Biochemist: The target is an endoribonuclease L-PSP/chorismate mutase-like protein from leotiomyceta.

Target sequence: MPIKGGWDPNTGEFYKEINAQIDQAFANVDLALKTAGGKGWSQVYRVNSYHVPINNEALEAMVRNFRKWMPDHEPLWTCVGVTRLGEDDMRVEIEVVAHDPK

Starting minibinder: DRIRVSAELRDDFVIVEIENLDTGELVFVFVDKNAENAEDEPEFSDGVDIDVQYERDGNDIYVRVYIDEDDTIDFRLDD

Predicted structure:
């Protein structure tokens, strides 16, 4: 079960702008799913996301990425506002559940 | 009693908003409006028992939110 923030995988730094950080979080999840032997977002049926803060801009970025990465389906998505995540600059954390890779 | 719930159909989603007024926690549950059914039990820090149930019947969408064992809130949305 991958749990990913929006850090740059090469530097470990976070984009300060929320759309860029969320875009990167989706890419990080895709990499984790494929590294585990799956097909990526196409197998995801459940998403939990955690936001600092939870607001319309963050939610719209999530929906835009859902449509980009999962054009043929929509997962059940639980979206939670929290006061802090694991890193000071982390504004989003995404946890997914996906069907078995095969 | 201290849980505020709303549900609406927006774009391709049914959006269930749940606010715990005792803790200040805010959770949204997004369900694909074309799903036949779905269920989610979002967790809150004070342990309140929340169960969100979604069901589509033709063009009618039903959402029922259970709050602890005694309370339910129902919504009927028309797609």

Structural biologist: Every structure and binding outcome here is computed, not measured.

Biochemist: The starting design has no reliable pose, so Phe28, on its third strand, has no known partners. How would you describe the impact of F28M on binding?

Structural biologist: Positive, by prediction, and it becomes the working design. Met28 rests against the target's Ile54 and Leu59 and forms a backbone hydrogen bond with Cys79. Flexible methionine may fit this hydrophobic patch better than a rigid ring.

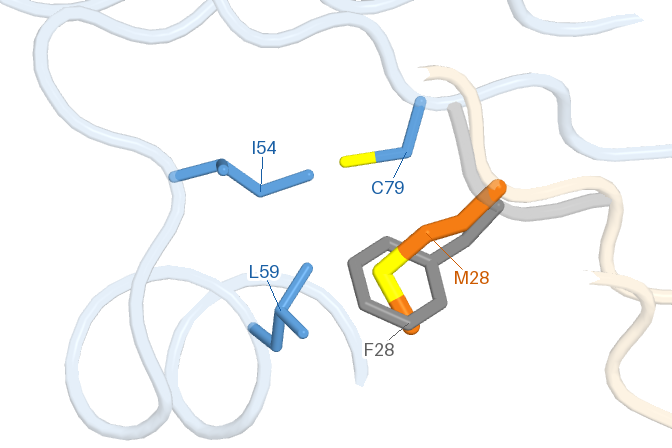
F28M beside target Ile54, Leu59 and Cys79, with the old side chain gray, the new one orange and target residues blue. In every panel, a dashed line is a polar contact in that particular model; some don't hold up in repeat predictions, and the text doesn't count them.

Biochemist: Nearby, binder Phe30 touches the target's Leu59, Trp77 and Cys79, and pairs backbones with Trp77. Should F30E keep, gain or lose binding?

Structural biologist: It is expected to lose a great deal. No convincing pose remains, probably because burying a charge among hydrophobic groups is costly.

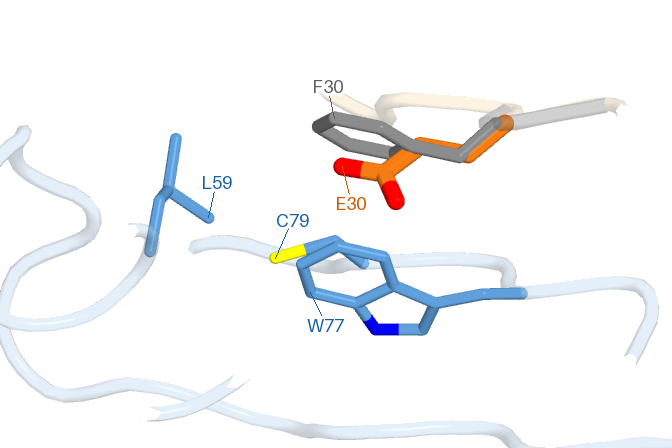
F30E laid onto the earlier pose, with target Leu59, Trp77 and Cys79.

Biochemist: On the binder's fourth strand, Asp40 forms a salt bridge with target Arg46 and a hydrogen bond with Thr78. Does D40T damage the interface?

Structural biologist: No, predicted binding holds, though we keep Asp40. Threonine hydrogen-bonds to Arg46, as does the backbone of binder Glu39, while binder Ala38 meets target Leu76. These contacts may offset the lost salt bridge.

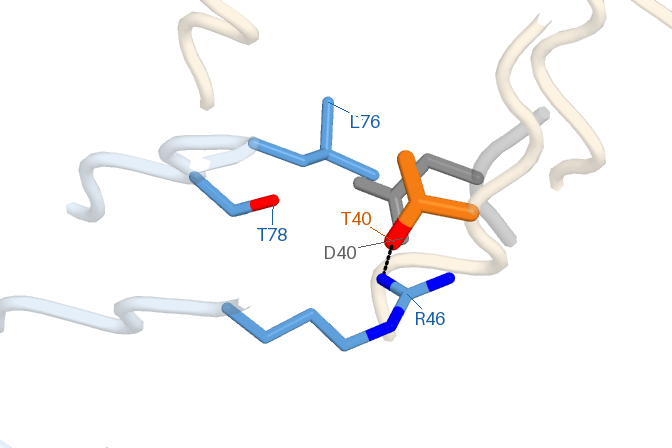
D40T with target Arg46, Leu76 and Thr78.

Biochemist: And the impact of D40G, at that same partner of Arg46 and Thr78?

Structural biologist: Strongly negative in the prediction, with no dependable pose. Glycine offers no polar side chain and may also loosen the strand.

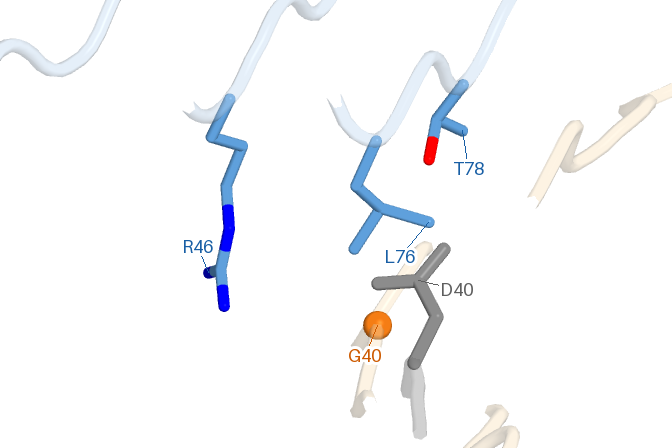
D40G with target Arg46, Leu76 and Thr78.

Biochemist: Binder Phe30 lies on its hydrophobic patch, while Val31 only grazes target Leu76. What is expected of F30K+V31M?

Structural biologist: A large loss of binding, and the pose becomes uncertain. I suspect the charged lysine, but the two mutations cannot be separated.

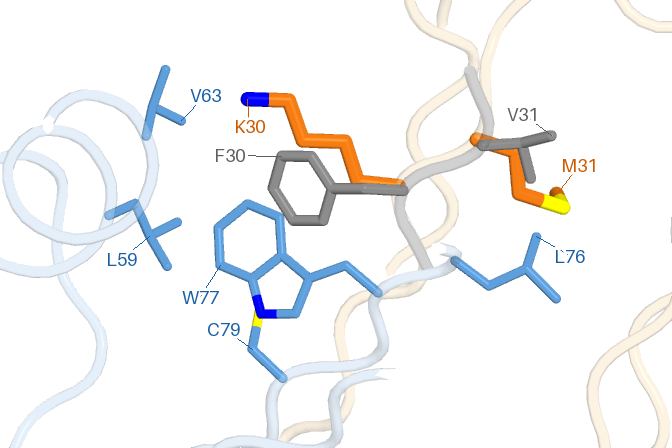
F30K+V31M with target Leu59, Val63, Leu76, Trp77 and Cys79.

Biochemist: Does F30V, replacing the ring against target Leu59, Trp77 and Cys79, harm the interface?

Structural biologist: Yes, modelled binding suffers badly, again without a reliable pose. Hydrophobicity alone seems insufficient, and valine is probably too short to cover the patch.

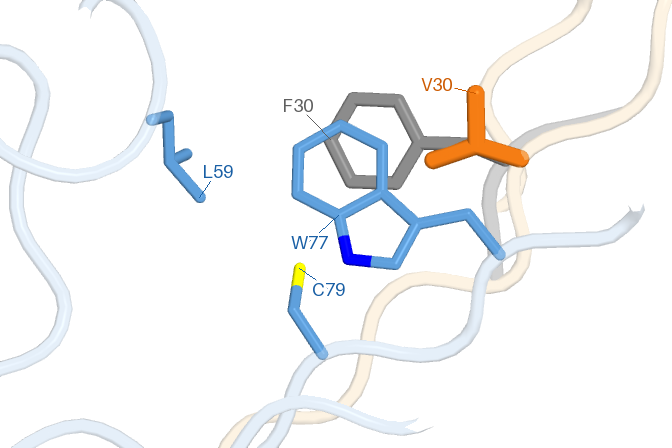
F30V with target Leu59, Trp77 and Cys79.

Biochemist: Binder Asp32 sits against the like-charged target Glu74. What is the impact of F30K+D32N, changing both it and the ring beside Trp77?

Structural biologist: Very negative, computationally, with no settled pose. Any relief of repulsion at position 32 is presumably outweighed by losing the ring.

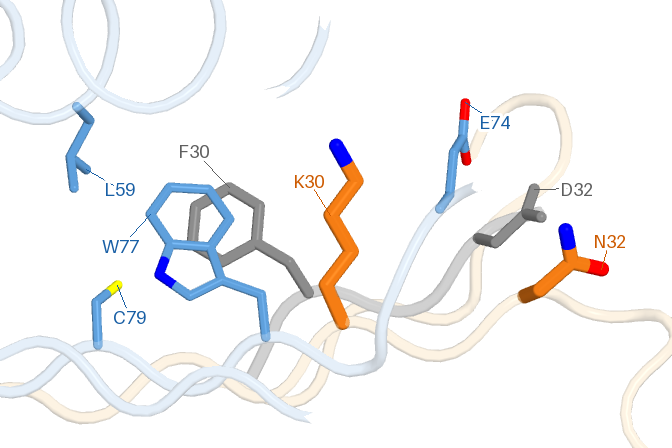
F30K+D32N with target Leu59, Glu74, Trp77 and Cys79.

Biochemist: Glu25, early in the binder's third strand, has no consistent target contact. Would E25Q keep, gain or lose binding?

Structural biologist: It is predicted to gain substantially, so we carry it forward. Gln25 hydrogen-bonds to the backbone of target Gly81, although binder Met28 loses touch with Ile54. The amide keeps glutamate's reach, sheds its charge and can donate a hydrogen bond, which may explain the gain.

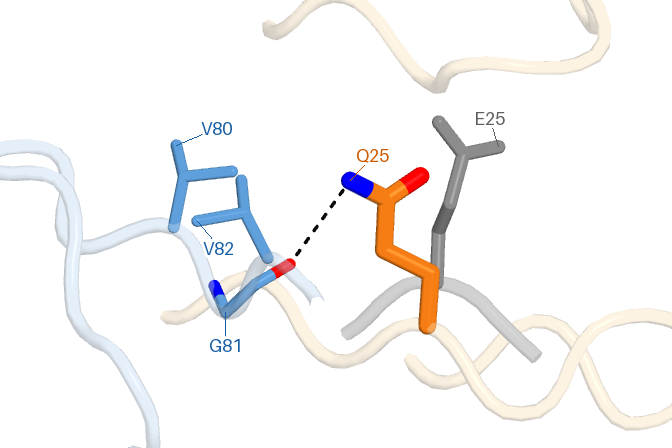
E25Q with target Val80, Gly81 and Val82.

Biochemist: Binder Glu39 just brushes target Leu76. Does E39R damage anything?

Structural biologist: No, computed binding holds, and we retain Glu39. Arginine only skims the target's Arg46 and Leu76, apparently too peripheral for the charge reversal to matter.

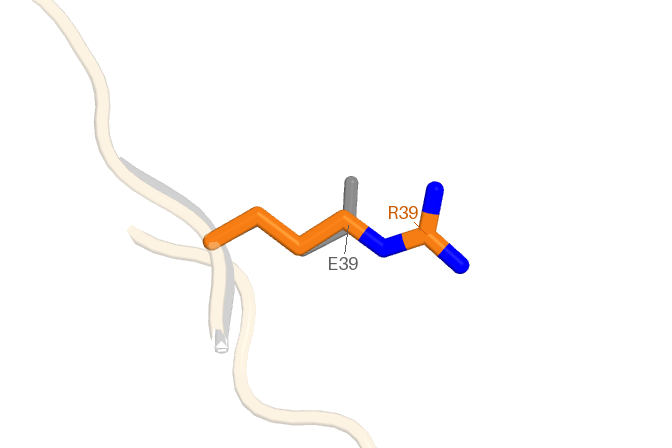
E39R, with no target residue close enough to be drawn.

Biochemist: Binder Val27 leans on target Val80. How would you describe the effect of V27I?

Structural biologist: Positive, the prediction says, and it joins the working design. Ile27 still meets Val80, and the backbone of binder Glu39 gains a hydrogen bond to target Arg46. The extra carbon may tighten the packing while preserving the branched shape that suits strands.

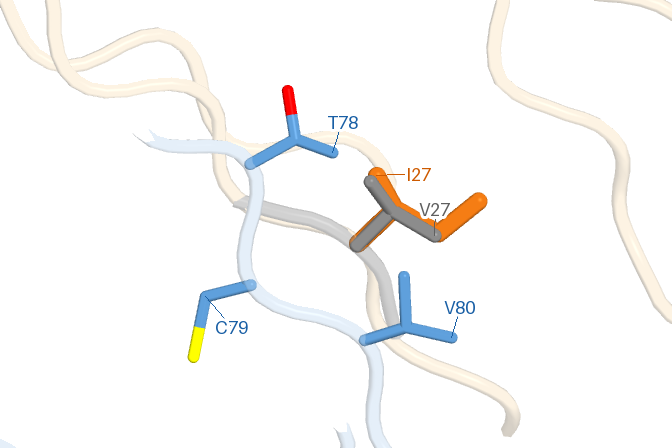
V27I with target Thr78, Cys79 and Val80.

Biochemist: Binder Gln25 hydrogen-bonds to the backbone of target Gly81. What should happen to binding with Q25N?

Structural biologist: A steep predicted loss. Asn25 finds no lasting partner, and a new contact between binder Pro42 and target Thr78 does not compensate. One carbon shorter, the amide probably cannot reach.

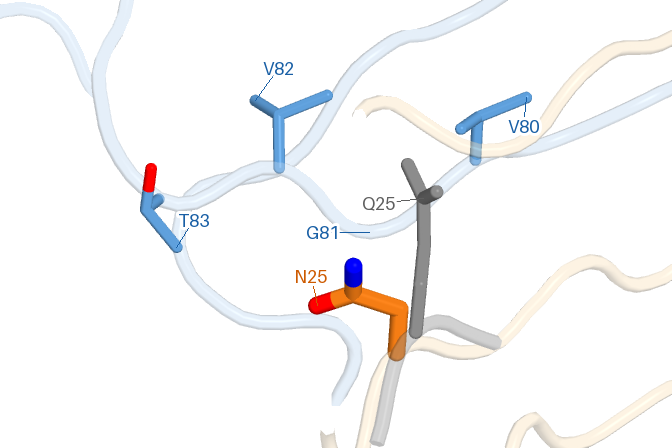
Q25N with target Val80, Gly81, Val82 and Thr83.

Biochemist: Asp71, on the binder's seventh strand, makes no regular target contact. Does D71E hurt the interface?

Structural biologist: No, binding is expected to hold, and Asp71 stays. Binder Val31 settles against target Leu76, but Glu71 itself finds no partner, so this looks like a neutral swap outside the interface.

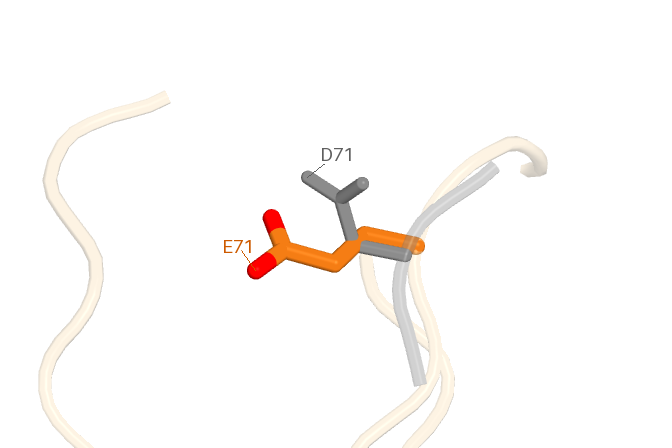
D71E, with no target residue near enough to show.

Biochemist: On the binder's second strand, Phe13 lies against target Glu74. What is the impact of F13W?

Structural biologist: Positive in the model, and we adopt it. Trp13 keeps Glu74 and also reaches the target's Phe66 and Trp77, while binder Val31 meets Leu76. The larger ring plausibly buries more aromatic surface.

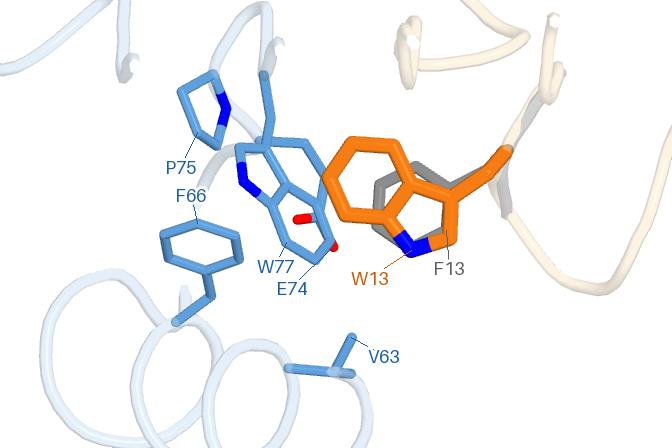
F13W with target Val63, Phe66, Glu74, Pro75 and Trp77.

Biochemist: Returning to binder Gln25 and its bond to target Gly81, would Q25R keep, gain or lose binding?

Structural biologist: It is predicted to lose heavily. Arginine still hydrogen-bonds to that backbone, so the contacts do not explain the drop. Its charge or bulk may be unwelcome.

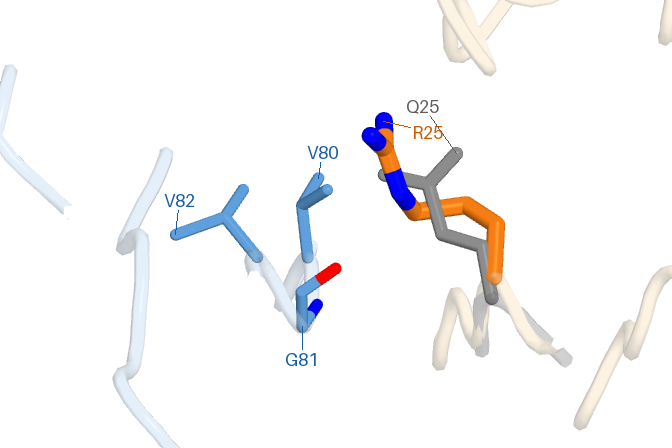
Q25R with target Val80, Gly81 and Val82.

Biochemist: Binder Phe30 now packs and pairs backbones with target Trp77, and Ala38 touches Leu76. Is F30L+A38L damaging?

Structural biologist: Yes, predicted binding falls sharply. Both leucines keep those contacts and binder Met28 gains target Cys79, but binder Val29 and Val31 lose Thr78 and Leu76, respectively. Either mutation could be unsettling the strand.

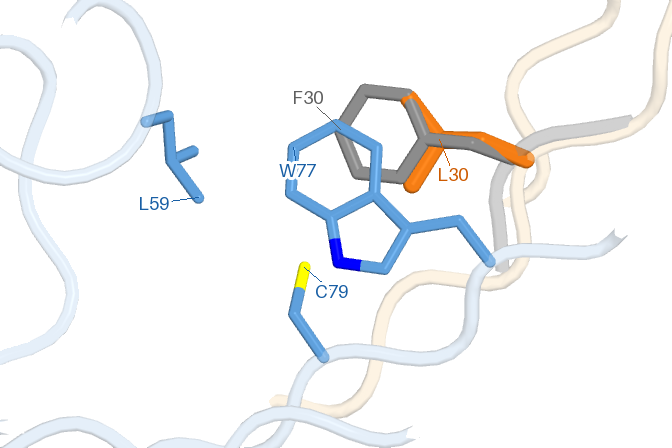
The F30L mutation of this pair, with target Leu59, Trp77 and Cys79.

Biochemist: Binder Asp32 still rests on target Glu74. How would you rate the impact of D32S?

Structural biologist: Negligible, by prediction, so it is not carried forward. Serine stays against Glu74 and adds a hydrogen bond, while binder Trp13 loses target Trp77. The two changes may cancel.

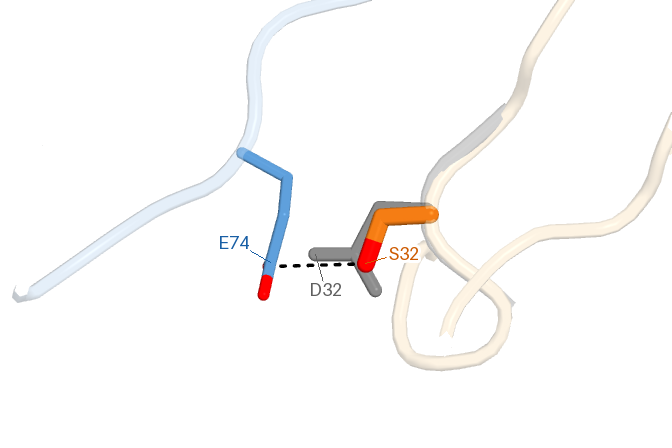
D32S with target Glu74.

Biochemist: Binder Ile27 contacts target Val80, and Phe30 contacts Trp77. What is expected of I27E+F30L?

Structural biologist: A major loss of binding, with the binder modelled in a different pose. Glu27 touches and hydrogen-bonds to the target's Tyr45 and His99. Leu30 meets the target's Ala32, Leu33 and Val96, pairing backbones with the last. Changing two hydrophobic anchors together probably makes the original site unattractive.

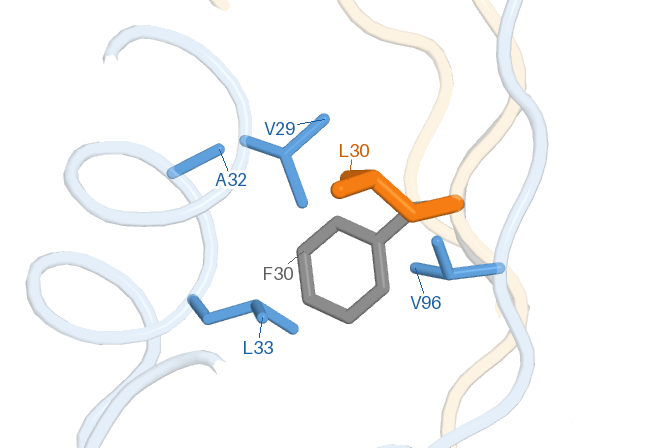
F30L from this pair, with the old binder laid onto the new pose, beside target Val29, Ala32, Leu33 and Val96.

Biochemist: With binder Phe30 on target Trp77 and Asp32 on Glu74, does F30W+D32G damage the interface?

Structural biologist: No, it is predicted to benefit binding, and both mutations enter the working design. Trp30 keeps its packing and backbone bond with Trp77 and reaches target Val63, while Gly32 only grazes Glu74 and Pro75. Binder Trp13 gains target Pro75 and Met28 gains Cys79, though Val31 loses Leu76. The larger ring may fill the patch better, but glycine could contribute too.

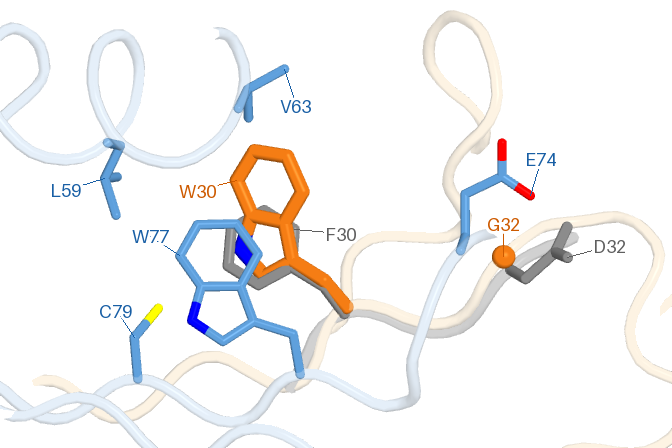
F30W+D32G with target Leu59, Val63, Glu74, Trp77 and Cys79.

Biochemist: Binder Trp13 touches the target's Phe66, Glu74, Pro75 and Trp77, and Asp40 engages Arg46 and Thr78. What is the impact of W13M+D40Y?

Structural biologist: Strongly negative, as computed, leaving no trustworthy pose. An aromatic anchor and a salt bridge disappear together, so neither can be singled out.

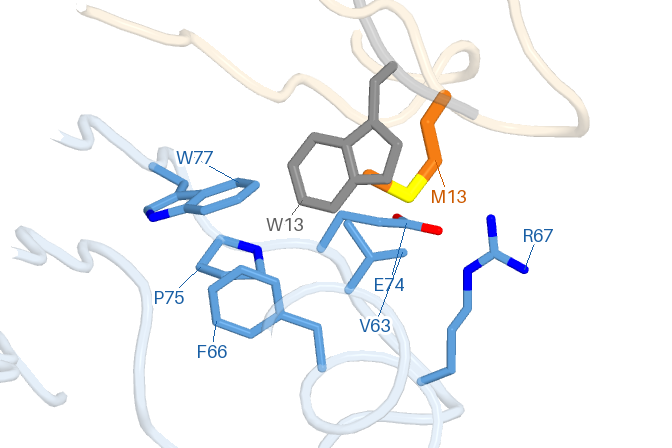
W13M from this pair, with target Val63, Phe66, Arg67, Glu74, Pro75 and Trp77.

Biochemist: Which design comes out best overall?

Structural biologist: The one carrying F13W+E25Q+V27I+F28M+F30W+D32G. It has a confidently modelled interface and is predicted to bind far better than the start.

Its sequence: DRIRVSAELRDDWVIVEIENLDTGQLIMVWVGKNAENAEDEPEFSDGVDIDVQYERDGNDIYVRVYIDEDDTIDFRLDD

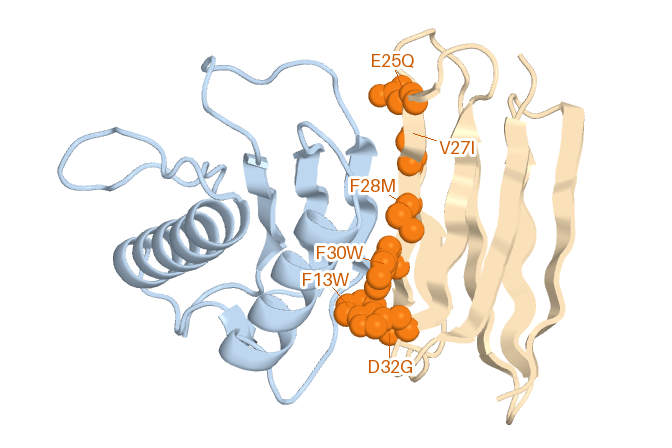
The whole final complex, with the target pale blue, the binder pale orange and side chains that differ from the start as orange spheres.

Biochemist: So what does this target want from a binder?

Structural biologist: The predictions favor a strand paired along the target's edge, with the backbones of binder Leu26, Met28 and Trp30 hydrogen-bonded to target Gly81, Cys79 and Trp77. Hydrophobic side chains build on that pairing: binder Leu26 on target Ile54, Ile27 on Val80, flexible Met28 on Leu59 and Cys79, and Val29 on Thr78. Binder Ala38 adds a contact with target Leu76.

They also favor large aromatics at binder positions 13 and 30, around target Trp77. Binder position 25 does best with glutamine, neutral and long enough to reach target Gly81. Position 40 suits a small polar partner for target Arg46, either aspartate or threonine. Binder positions 32, 39 and 71 tolerate the single changes tried.

The predictions argue against charged or smaller aliphatic residues at binder position 30, a shorter or charged residue at 25, and glycine at 40.